# Editing a nanobody against an Actinomycetes carrier domain-containing protein

Target, a carrier domain-containing protein from Actinomycetes: MSSDVTHTPVGAVTGGIAGEVTLADVLDVVGTILGIEDRVGTFDAATPLFGTLPELDSLAVLELLTALEDRFGITVEDDEVTGGLLETAGTLHEFVRARTR

Starting nanobody, numbered sequentially along its chain: EVQLVESGGGLVQPGGSLTLSCAASGFSISGYVMAWYRQAPGKKRELVAGIDDDGNTVYMDSVKGRFTISRDNAKNSVYLQMNSLRAEDTAVYYCATLLDDFGGNSNKLGKRLWGQGTLVTVSS

Modelled complex:
Amino acid sequence: MSSDVTHTPVGAVTGGIAGEVTLADVLDVVGTILGIEDRVGTFDAATPLFGTLPELDSLAVLELLTALEDRFGITVEDDEVTGGLLETAGTLHEFVRARTR
Amino acid sequence: EVQLVESGGGLVQPGGSLTLSCAASGFSISGYVMAWYRQAPGKKRELVAGIDDDGNTVYMDSVKGRFTISRDNAKNSVYLQMNSLRAEDTAVYYCATLLDDFGGNSNKLGKRLWGQGTLVTVSS
Repeated sequence: MSSDVTHTPVGAVTGGIAGEVTLADVLDVVGTILGIEDRVGTFDAATPLFGTLPELDSLAVLELLTALEDRFGITVEDDEVTGGLLETAGTLHEFVRARTR
Repeated sequence: EVQLVESGGGLVQPGGSLTLSCAASGFSISGYVMAWYRQAPGKKRELVAGIDDDGNTVYMDSVKGRFTISRDNAKNSVYLQMNSLRAEDTAVYYCATLLDDFGGNSNKLGKRLWGQGTLVTVSS
């Protein structure tokens, strides 16, 4: 949503306010992959994921990482998988956001 | 020491079939999720199929109905049956798993372990 009356964004390459990945954007993917779309609306940045959320098992991790890469145009490296990116909804959000600018 | 070794790649015509095999050594695949990935020239590596120890599977949309992942824990092996092959299936195929890190670390997700890959070329 823009307060600018011009209706013409400067374009995707400017990296302005439009298109910044939100926590809700990331949780939409999580909800879809895990089949918990009705529950992710209650999640916040502190919500634990891997190790706490029973739907997020090792197979789901593989599927989720692929879905995030496809949805947001990012690449998750092997050593980044072990770096705690799936610890909470917040850590996952910041990981994705940092790589989508 | 710990290895995944793929085999079964080759040249095949469109519409053909291949079976890929992945033999693990140095660890038992029991209890681990196993997966096949592929990387076509100029593209990023992508998940093709995955299978957990209970036999639950996932597939990428473009291979559903054509590819079947399976595992044989007694032979410490994972397979990918590829039918109705298309030119876009041309890629190096990699076997993969997640190794768990249980050394008291709250982050239990291990590194992905990869094989060296086997080339599948689908060409008329």

All structures and binding outcomes here were predicted by computation, and none was measured.

## Design 1: Lys111

Changing lysine 111 to isoleucine, in the nanobody's CDR3 loop, left predicted binding about the same. Lys111 had only grazed the target's Thr82, whereas the branched, nonpolar isoleucine rested against it. The closer contact brought no clear benefit, so the starting nanobody remained the current lead.

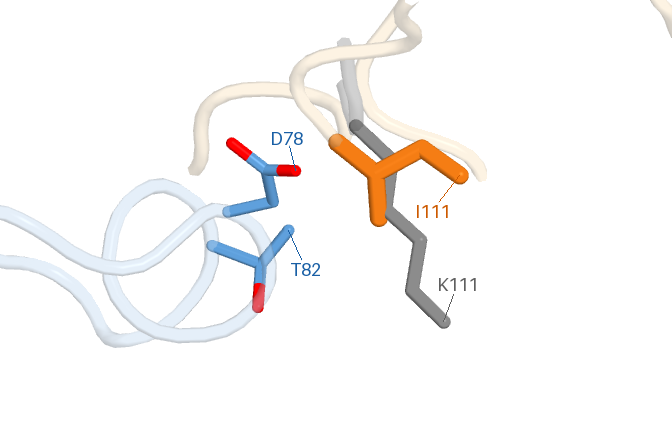
Lysine 111 to isoleucine, with the old side chain in gray, the new one in orange, and target Asp78 and Thr82 in blue. These views use one predicted model apiece and draw its polar contacts as dashes; the text counts only contacts that most of the models share.

## Design 2: Ser28

The calculation was indifferent to the edit of serine 28 to threonine in CDR1. Neither side chain kept a steady contact with the target, so the added methyl group probably had nothing to act on. The edit was dropped.

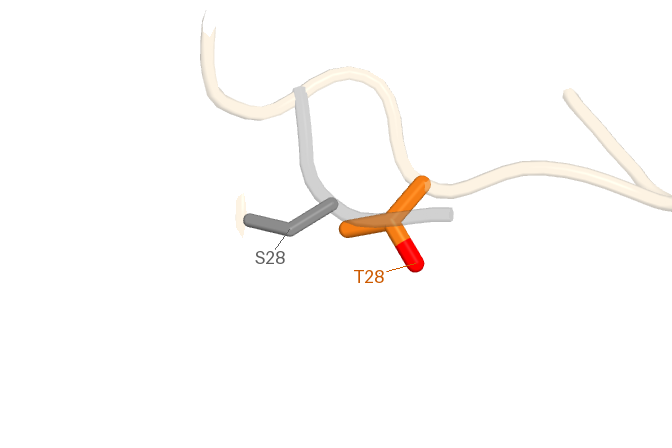
Serine 28 to threonine, with no target residue near enough to be drawn.

## Design 3: Ser106 and Lys108

Serine 106 to proline and lysine 108 to glycine together made predicted binding stronger. Neither original CDR3 residue had a lasting target contact. Afterward, Pro106 lightly touched target Thr82 and Gly84, and Gly108 brushed the same threonine.

Such faint contacts explain little. Proline restricts the backbone and glycine frees it, so the pair may have suited a different loop shape, though neither edit could be credited separately. This design became the current lead.

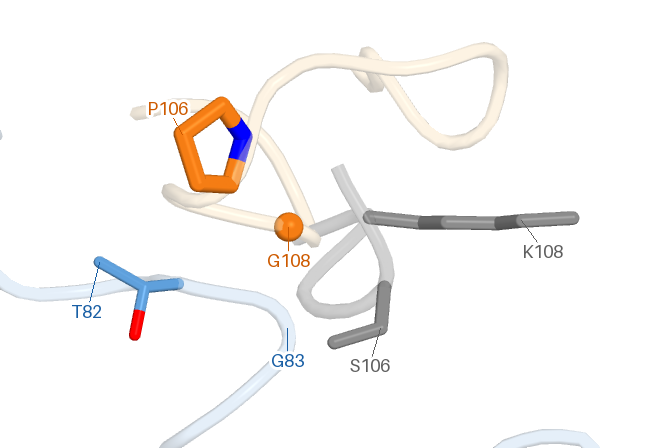
Serine 106 to proline and lysine 108 to glycine near target Thr82 and Gly83, with the old binder laid onto the new pose.

## Design 4: Asp52 and Asn107

Predicted affinity held steady when aspartate 52 to tyrosine was paired with asparagine 107 to glutamine. In CDR2, Asp52 had placed its negative charge near the target's equally negative Asp57. Tyr52 instead hydrogen-bonded to Asp57 and lay against it and target Leu59. Gln107, like the asparagine before it, only skimmed the target around Gly83.

Elsewhere, binder Val33 and Val58 lost contact with target Leu62 and Glu63, respectively, and binder Trp114 lost its hydrogen bond to target Asp78. These losses may have offset the local gain. Neither edit was kept.

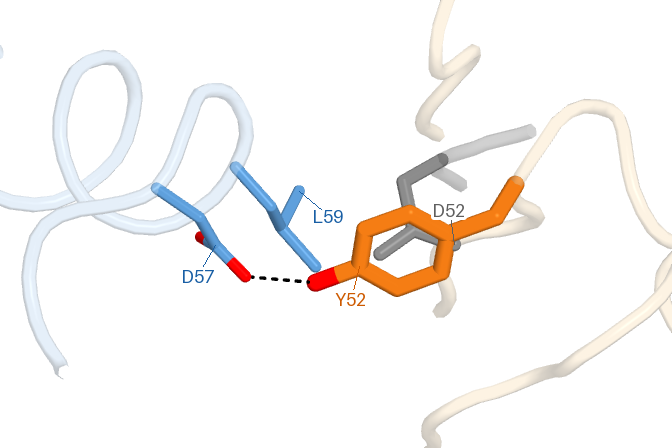
Aspartate 52 to tyrosine beside target Asp57 and Leu59.

## Design 5: Arg112

Arginine 112 to threonine, in CDR3, gave a far poorer predicted binder. In the current lead, Arg112 formed salt bridges with target Glu69 and Asp78, hydrogen-bonded to the backbone of target Val76, and leaned against target Leu62 and Asp78. Its main chain also hydrogen-bonded to that of Asp78.

The variant could not be placed reliably on the target, so its contacts were unknown. A short, neutral threonine presumably could not replace arginine's reach and charge. Arg112 stayed.

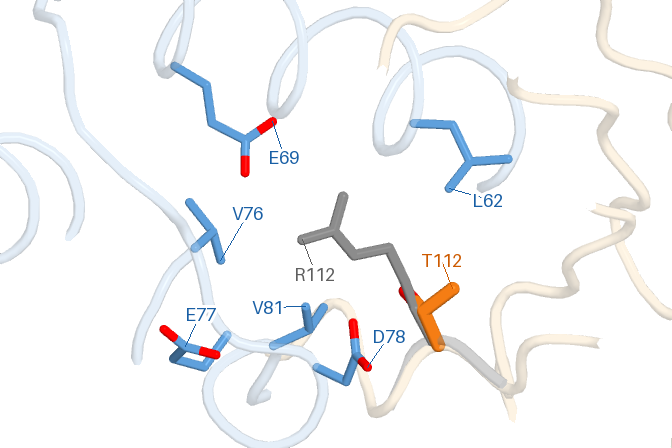
Arginine 112 to threonine, laid onto the earlier design's pose, among target residues including Glu69, Val76 and Asp78.

## Design 6: Leu98

The calculation disfavored leucine 98 to threonine. This CDR3 leucine had nestled against a hydrophobic patch formed by target Val61, Leu62 and Val81, while Thr98 scarcely reached Leu62. The smaller, more polar side chain probably left the patch poorly covered, and the current lead kept its leucine.

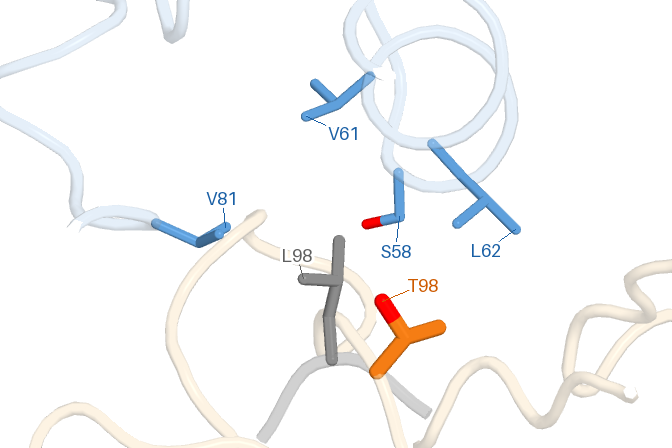
Leucine 98 to threonine, facing target Ser58, Val61, Leu62 and Val81.

## Design 7: Arg112

With the edit of arginine 112 to histidine, predicted affinity was lower. His112 still touched and hydrogen-bonded to target Asp78, but the salt bridges and the bond to the target's Val76 backbone disappeared. Binder Val33 also came away from target Leu59. Histidine is shorter than arginine and mostly uncharged at neutral pH, which likely made it only a partial substitute at this acidic site. It was not adopted.

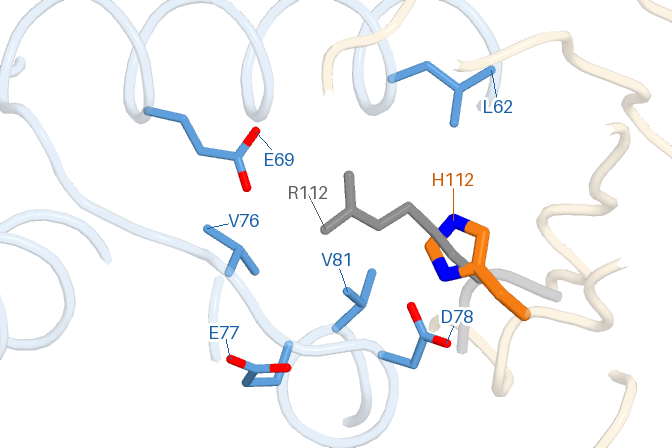
Arginine 112 to histidine among target residues including Leu62, Glu69, Val76 and Asp78.

## Design 8: Leu109

Leucine 109 to proline produced an equivalent predicted binder. Leu109, in CDR3, had lain against target Phe50, Val81, Thr82 and Leu86, whereas proline made only a glancing contact with target Asp79. The contacts do not explain why giving up so much packing cost so little, a reminder that a well-packed residue need not be essential. The current lead was unchanged.

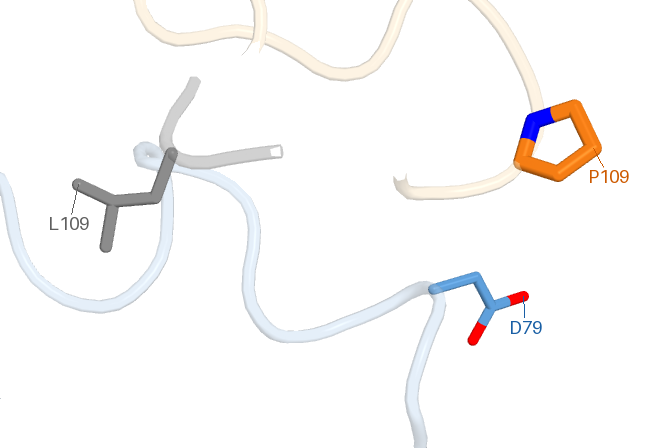
Leucine 109 to proline near target Asp79, with the old binder laid onto the new pose.

## Design 9: Asn56

Asparagine 56 to arginine, in CDR2, was favored by the calculation. Asn56 had hardly reached target Leu59. Arg56 settled against that leucine and formed a salt bridge with target Asp57. Arginine seems suited to this spot because its long aliphatic stem can cover a nonpolar side chain while its tip meets an acid.

Elsewhere, binder Gly108 gained a backbone hydrogen bond to target Ser58, and binder Phe102 parted from target Phe50. The edit joined Pro106 and Gly108 in the current lead.

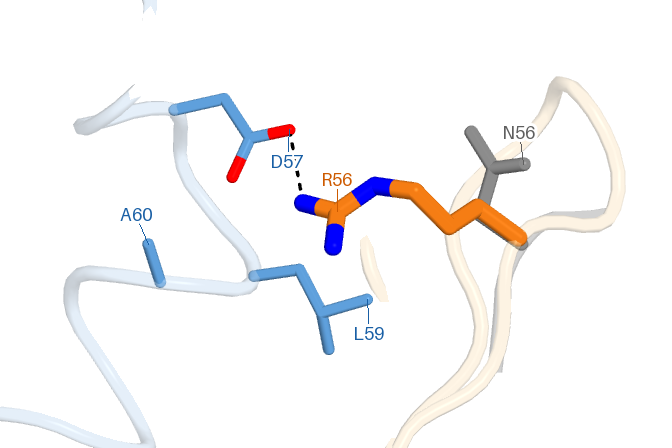
Asparagine 56 to arginine beside target Asp57, Leu59 and Ala60.

## Design 10: Arg112

Predicted binding was far weaker after the edit of arginine 112 to lysine. Lysine kept a salt bridge with target Asp78 but none of arginine's other contacts. The pose shifted, and hydrogen bonds were lost between binder Lys44 and the target's Glu69 backbone, and between binder Gly108 and target Ser58.

Positive charge alone was evidently insufficient. Taken with threonine and histidine, this result suggested that the site needs arginine's broad guanidinium group, which can engage several partners at once. Arg112 was retained.

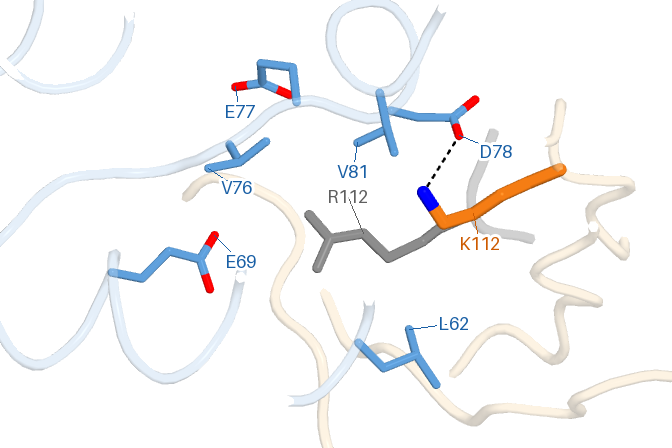
Arginine 112 to lysine among target residues including Glu69, Val76 and Asp78.

## Design 11: Asp52

Changing aspartate 52 to lysine made no clear difference to predicted affinity. The charge reversal replaced a likely repulsion from target Asp57 with a salt bridge and added packing against Asp57 and target Leu59. Binder Gly108, however, lost its backbone hydrogen bond to target Ser58. With binder Arg56 already paired to Asp57, another positive charge may have had little to add. The edit was set aside.

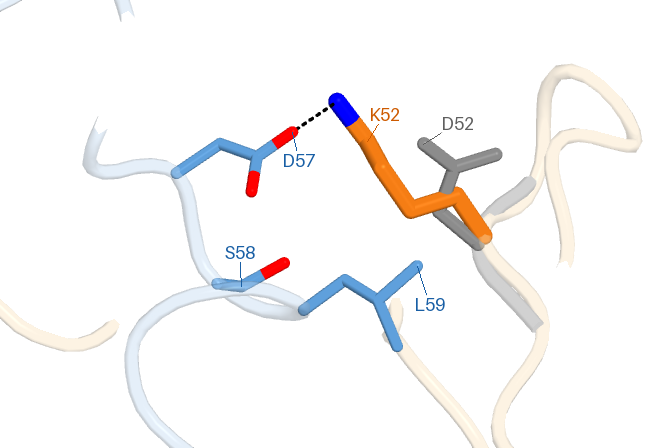
Aspartate 52 to lysine beside target Asp57, Ser58 and Leu59.

## Design 12: Asp52

Aspartate 52 to asparagine yielded a better predicted binder. Where the aspartate had faced a like charge, Asn52 hydrogen-bonded to target Asp57 and to the backbone of target Leu59, and also rested against that leucine. Binder Lys111 gained contact with target Asp78.

Tyrosine and lysine had also removed the negative charge without a net gain, although tyrosine came with another edit. Asparagine's advantage may have been that it supplied a hydrogen-bond donor while keeping aspartate's compact shape. This design became the current lead.

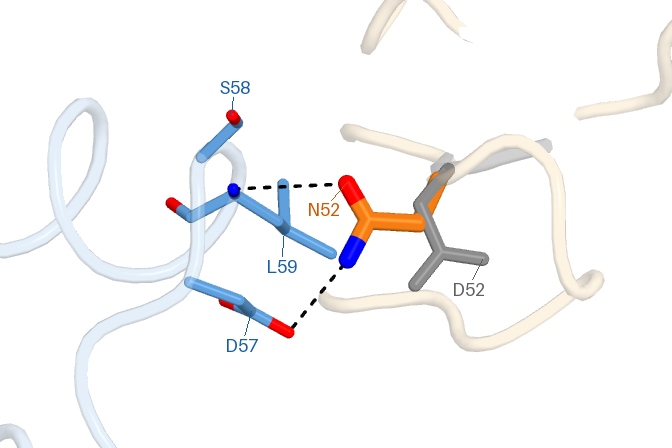
Aspartate 52 to asparagine beside target Asp57, Ser58 and Leu59.

## Design 13: Val33 and Leu109

The combination of valine 33 to methionine and leucine 109 to arginine was strongly disfavored by the calculation. In CDR1, Met33 covered target Ser58, Leu59 and Leu62, as valine had. Arg109 gave up leucine's contacts with target Phe50, Val61 and Leu86 and merely grazed Val81.

Despite new contacts from binder Phe102 and Gly110, binder Asn52 and Arg112 lost hydrogen bonds to the target backbone at Leu59 and Asp78, respectively. Crowding by methionine or a charge beside a hydrophobic patch could have been responsible, but the design did not separate them. Both edits were dropped.

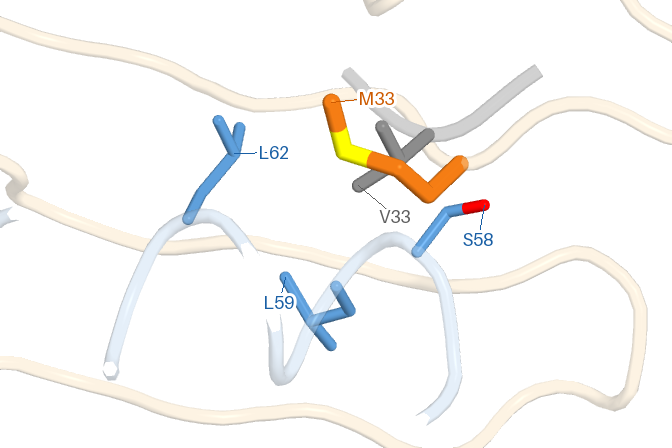
Valine 33 to methionine, facing target Ser58, Leu59 and Leu62.

## Design 14: Asn107 and Gly110

Asparagine 107 to aspartate, together with glycine 110 to phenylalanine, lowered predicted affinity. Asp107 lost the backbone hydrogen bond that asparagine had made to target Ser58 and only brushed target Thr82 and Gly83. Phe110 pressed against target Phe50 and Val81, where glycine had made little contact.

Meanwhile, binder Leu109 came away from target Phe50 and Leu86, and binder Lys111 from target Asp78. The ring may have displaced its neighbors, though this pair alone could not assign the cause. The current lead stood.

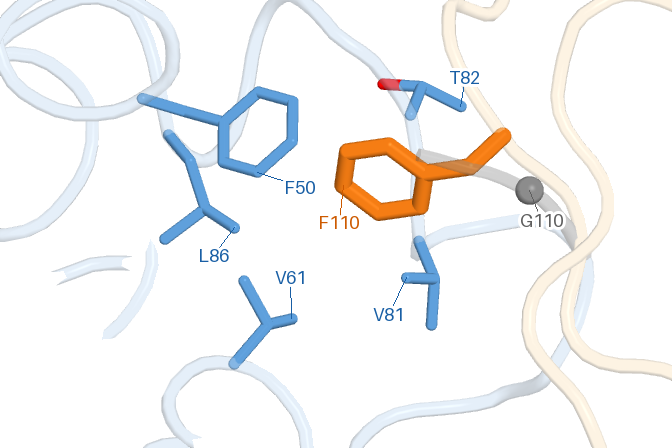
Glycine 110 to phenylalanine among target Phe50, Val61, Val81, Thr82 and Leu86.

## Design 15: Val58 and Asn107

Valine 58 to alanine with asparagine 107 to aspartate left predicted binding essentially unchanged. In CDR2, the smaller Ala58 preserved valine's contacts with target Leu59 and Glu63. Asp107 had no stable target contact, so the backbone bond from Asn107 to target Ser58 appeared dispensable here. Neither edit was carried forward.

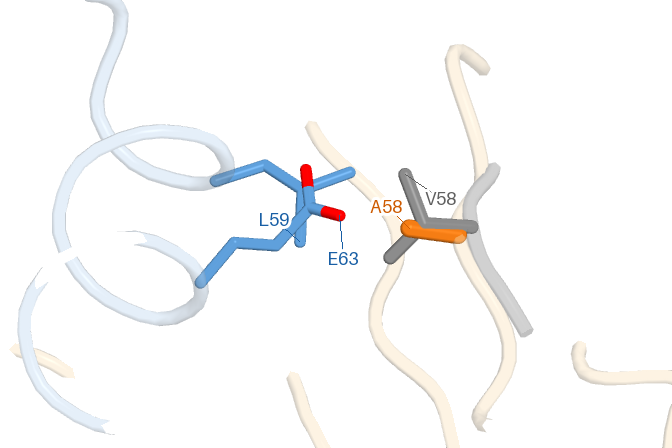
Valine 58 to alanine beside target Leu59 and Glu63.

## Design 16: Gly110

On its own, glycine 110 to phenylalanine made a poorer predicted binder. Phe110 again met target Phe50 and Val81, and it added a main-chain hydrogen bond with Val81. However, binder Lys111 lost its packing against target Asp78, and binder Arg112 lost its hold on target Leu62.

This edit was therefore enough to weaken predicted binding without Asp107. Glycine's small size or flexibility may let the following residues seat properly, and it was kept.

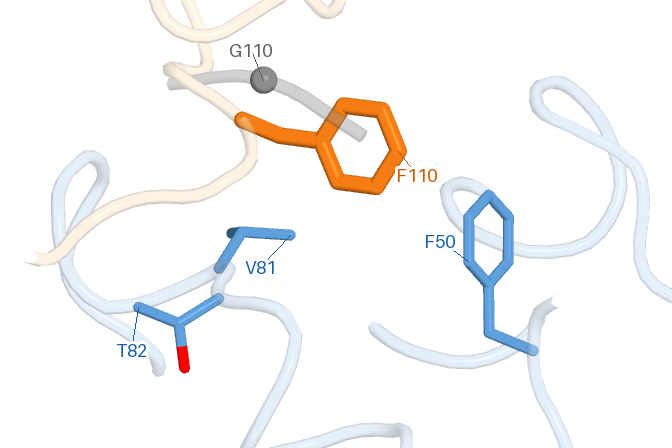
Glycine 110 to phenylalanine near target Phe50, Val81 and Thr82.

## Design 17: Leu98 and Gly108

Predicted affinity was much lower with leucine 98 to histidine and glycine 108 to serine. His98 still lay against target Leu62, while Ser108 traded glycine's faint contacts with target Phe50 and Ser58 for an equally faint touch on Val81. Farther away, binder framework residue Leu47 separated from target Glu63 and Thr66, and binder Asn52 lost its bond to the target's Leu59 backbone.

A penalty for polarity at position 98 would agree with the threonine result, but serine could also have disturbed the loop. Neither edit was kept.

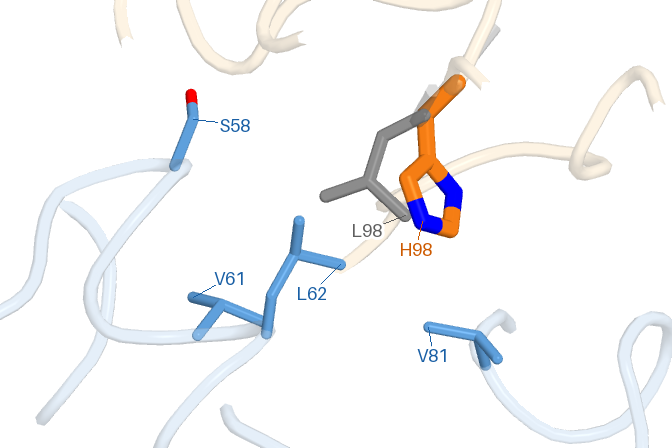
Leucine 98 to histidine, facing target Ser58, Val61, Leu62 and Val81.

## Design 18: Lys111

Lysine 111 to arginine was neither favored nor disfavored by the calculation. Lys111 had rested against target Asp78, while arginine only skimmed target Asp78, Asp79 and Val81, forming no salt bridge despite the nearby acids. As with isoleucine earlier, the identity of this side chain seemed to matter little. The current lead kept lysine.

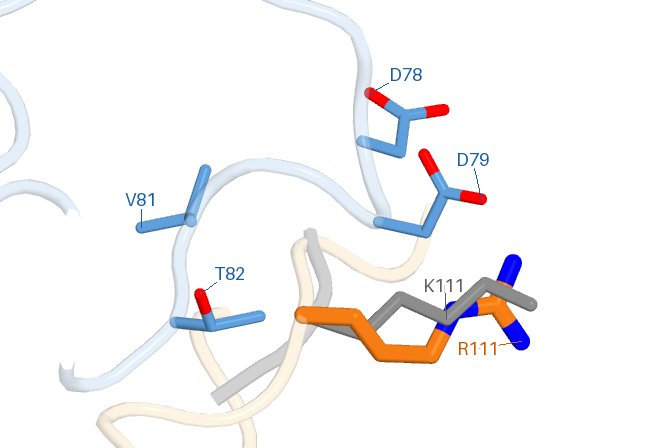
Lysine 111 to arginine near target Asp78, Asp79, Val81 and Thr82.

## Design 19: Asp54

After the edit of aspartate 54 to glycine, predicted binding stayed level. Neither residue at this CDR2 position engaged the target steadily. Binder Leu98 gained contact with target Val81, while binder Asn52 lost its bond to the target's Leu59 backbone and binder Lys111 left target Asp78. These shifts either balanced or mattered little, and the edit was not retained.

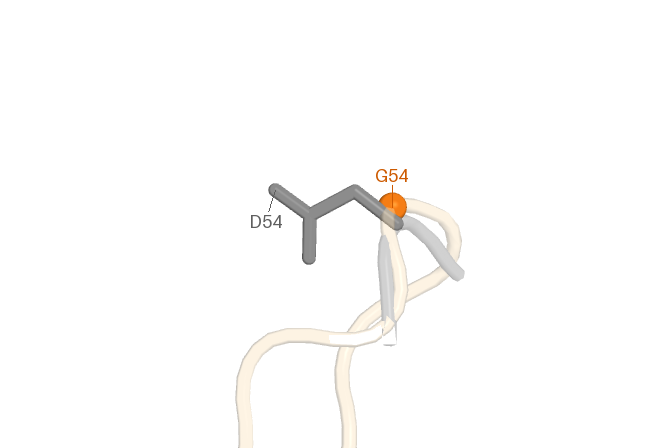
Aspartate 54 to glycine, with no target residue near enough to be drawn.

## The final design

Design 12 was the best overall, a far better predicted binder than the starting nanobody, with a confidently modelled interface. It carried aspartate 52 to asparagine, asparagine 56 to arginine, serine 106 to proline and lysine 108 to glycine.

Final sequence: EVQLVESGGGLVQPGGSLTLSCAASGFSISGYVMAWYRQAPGKKRELVAGINDDGRTVYMDSVKGRFTISRDNAKNSVYLQMNSLRAEDTAVYYCATLLDDFGGNPNGLGKRLWGQGTLVTVSS

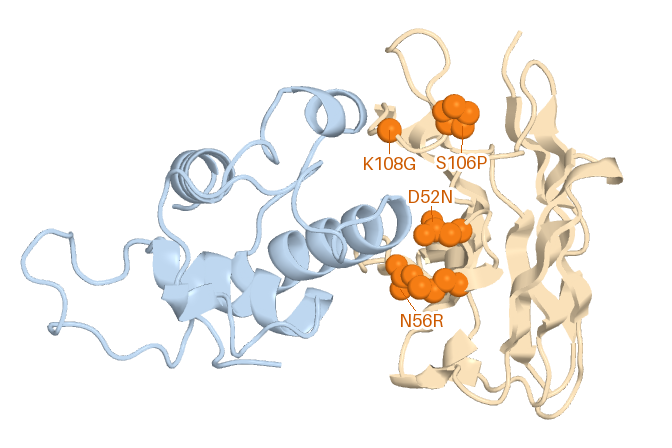
The whole final complex, with the target in pale blue, the binder in pale orange, and side chains that differ from the start as orange spheres.

## What this target wants from a binder

The predictions most clearly favored arginine at binder position 112, spanning target Glu69, Asp78 and the Val76 backbone. Around target Asp57 and Leu59, they favored a compact, neutral hydrogen-bond donor at binder position 52 and a long, positive side chain at 56.

At the hydrophobic surface around target Leu62, the predictions preferred leucine at binder position 98, with binder Val33 and Leu47 covering the same helix. In the framework, Lys44 paired with target Asp70 and Trp114 hydrogen-bonded to target Asp78, though no edit tested the framework. Within CDR3, the calculation favored Pro106 and Gly108 as a pair and glycine at 110, while tolerating the substitutions tried at binder positions 28, 54 and 111.

The predictions argued against replacing binder Arg112, even with lysine, and against a polar residue at 98, a bulky ring at 110, or Met33 combined with Arg109. New contacts alone did not ensure stronger predicted binding, particularly when they came at the expense of existing ones.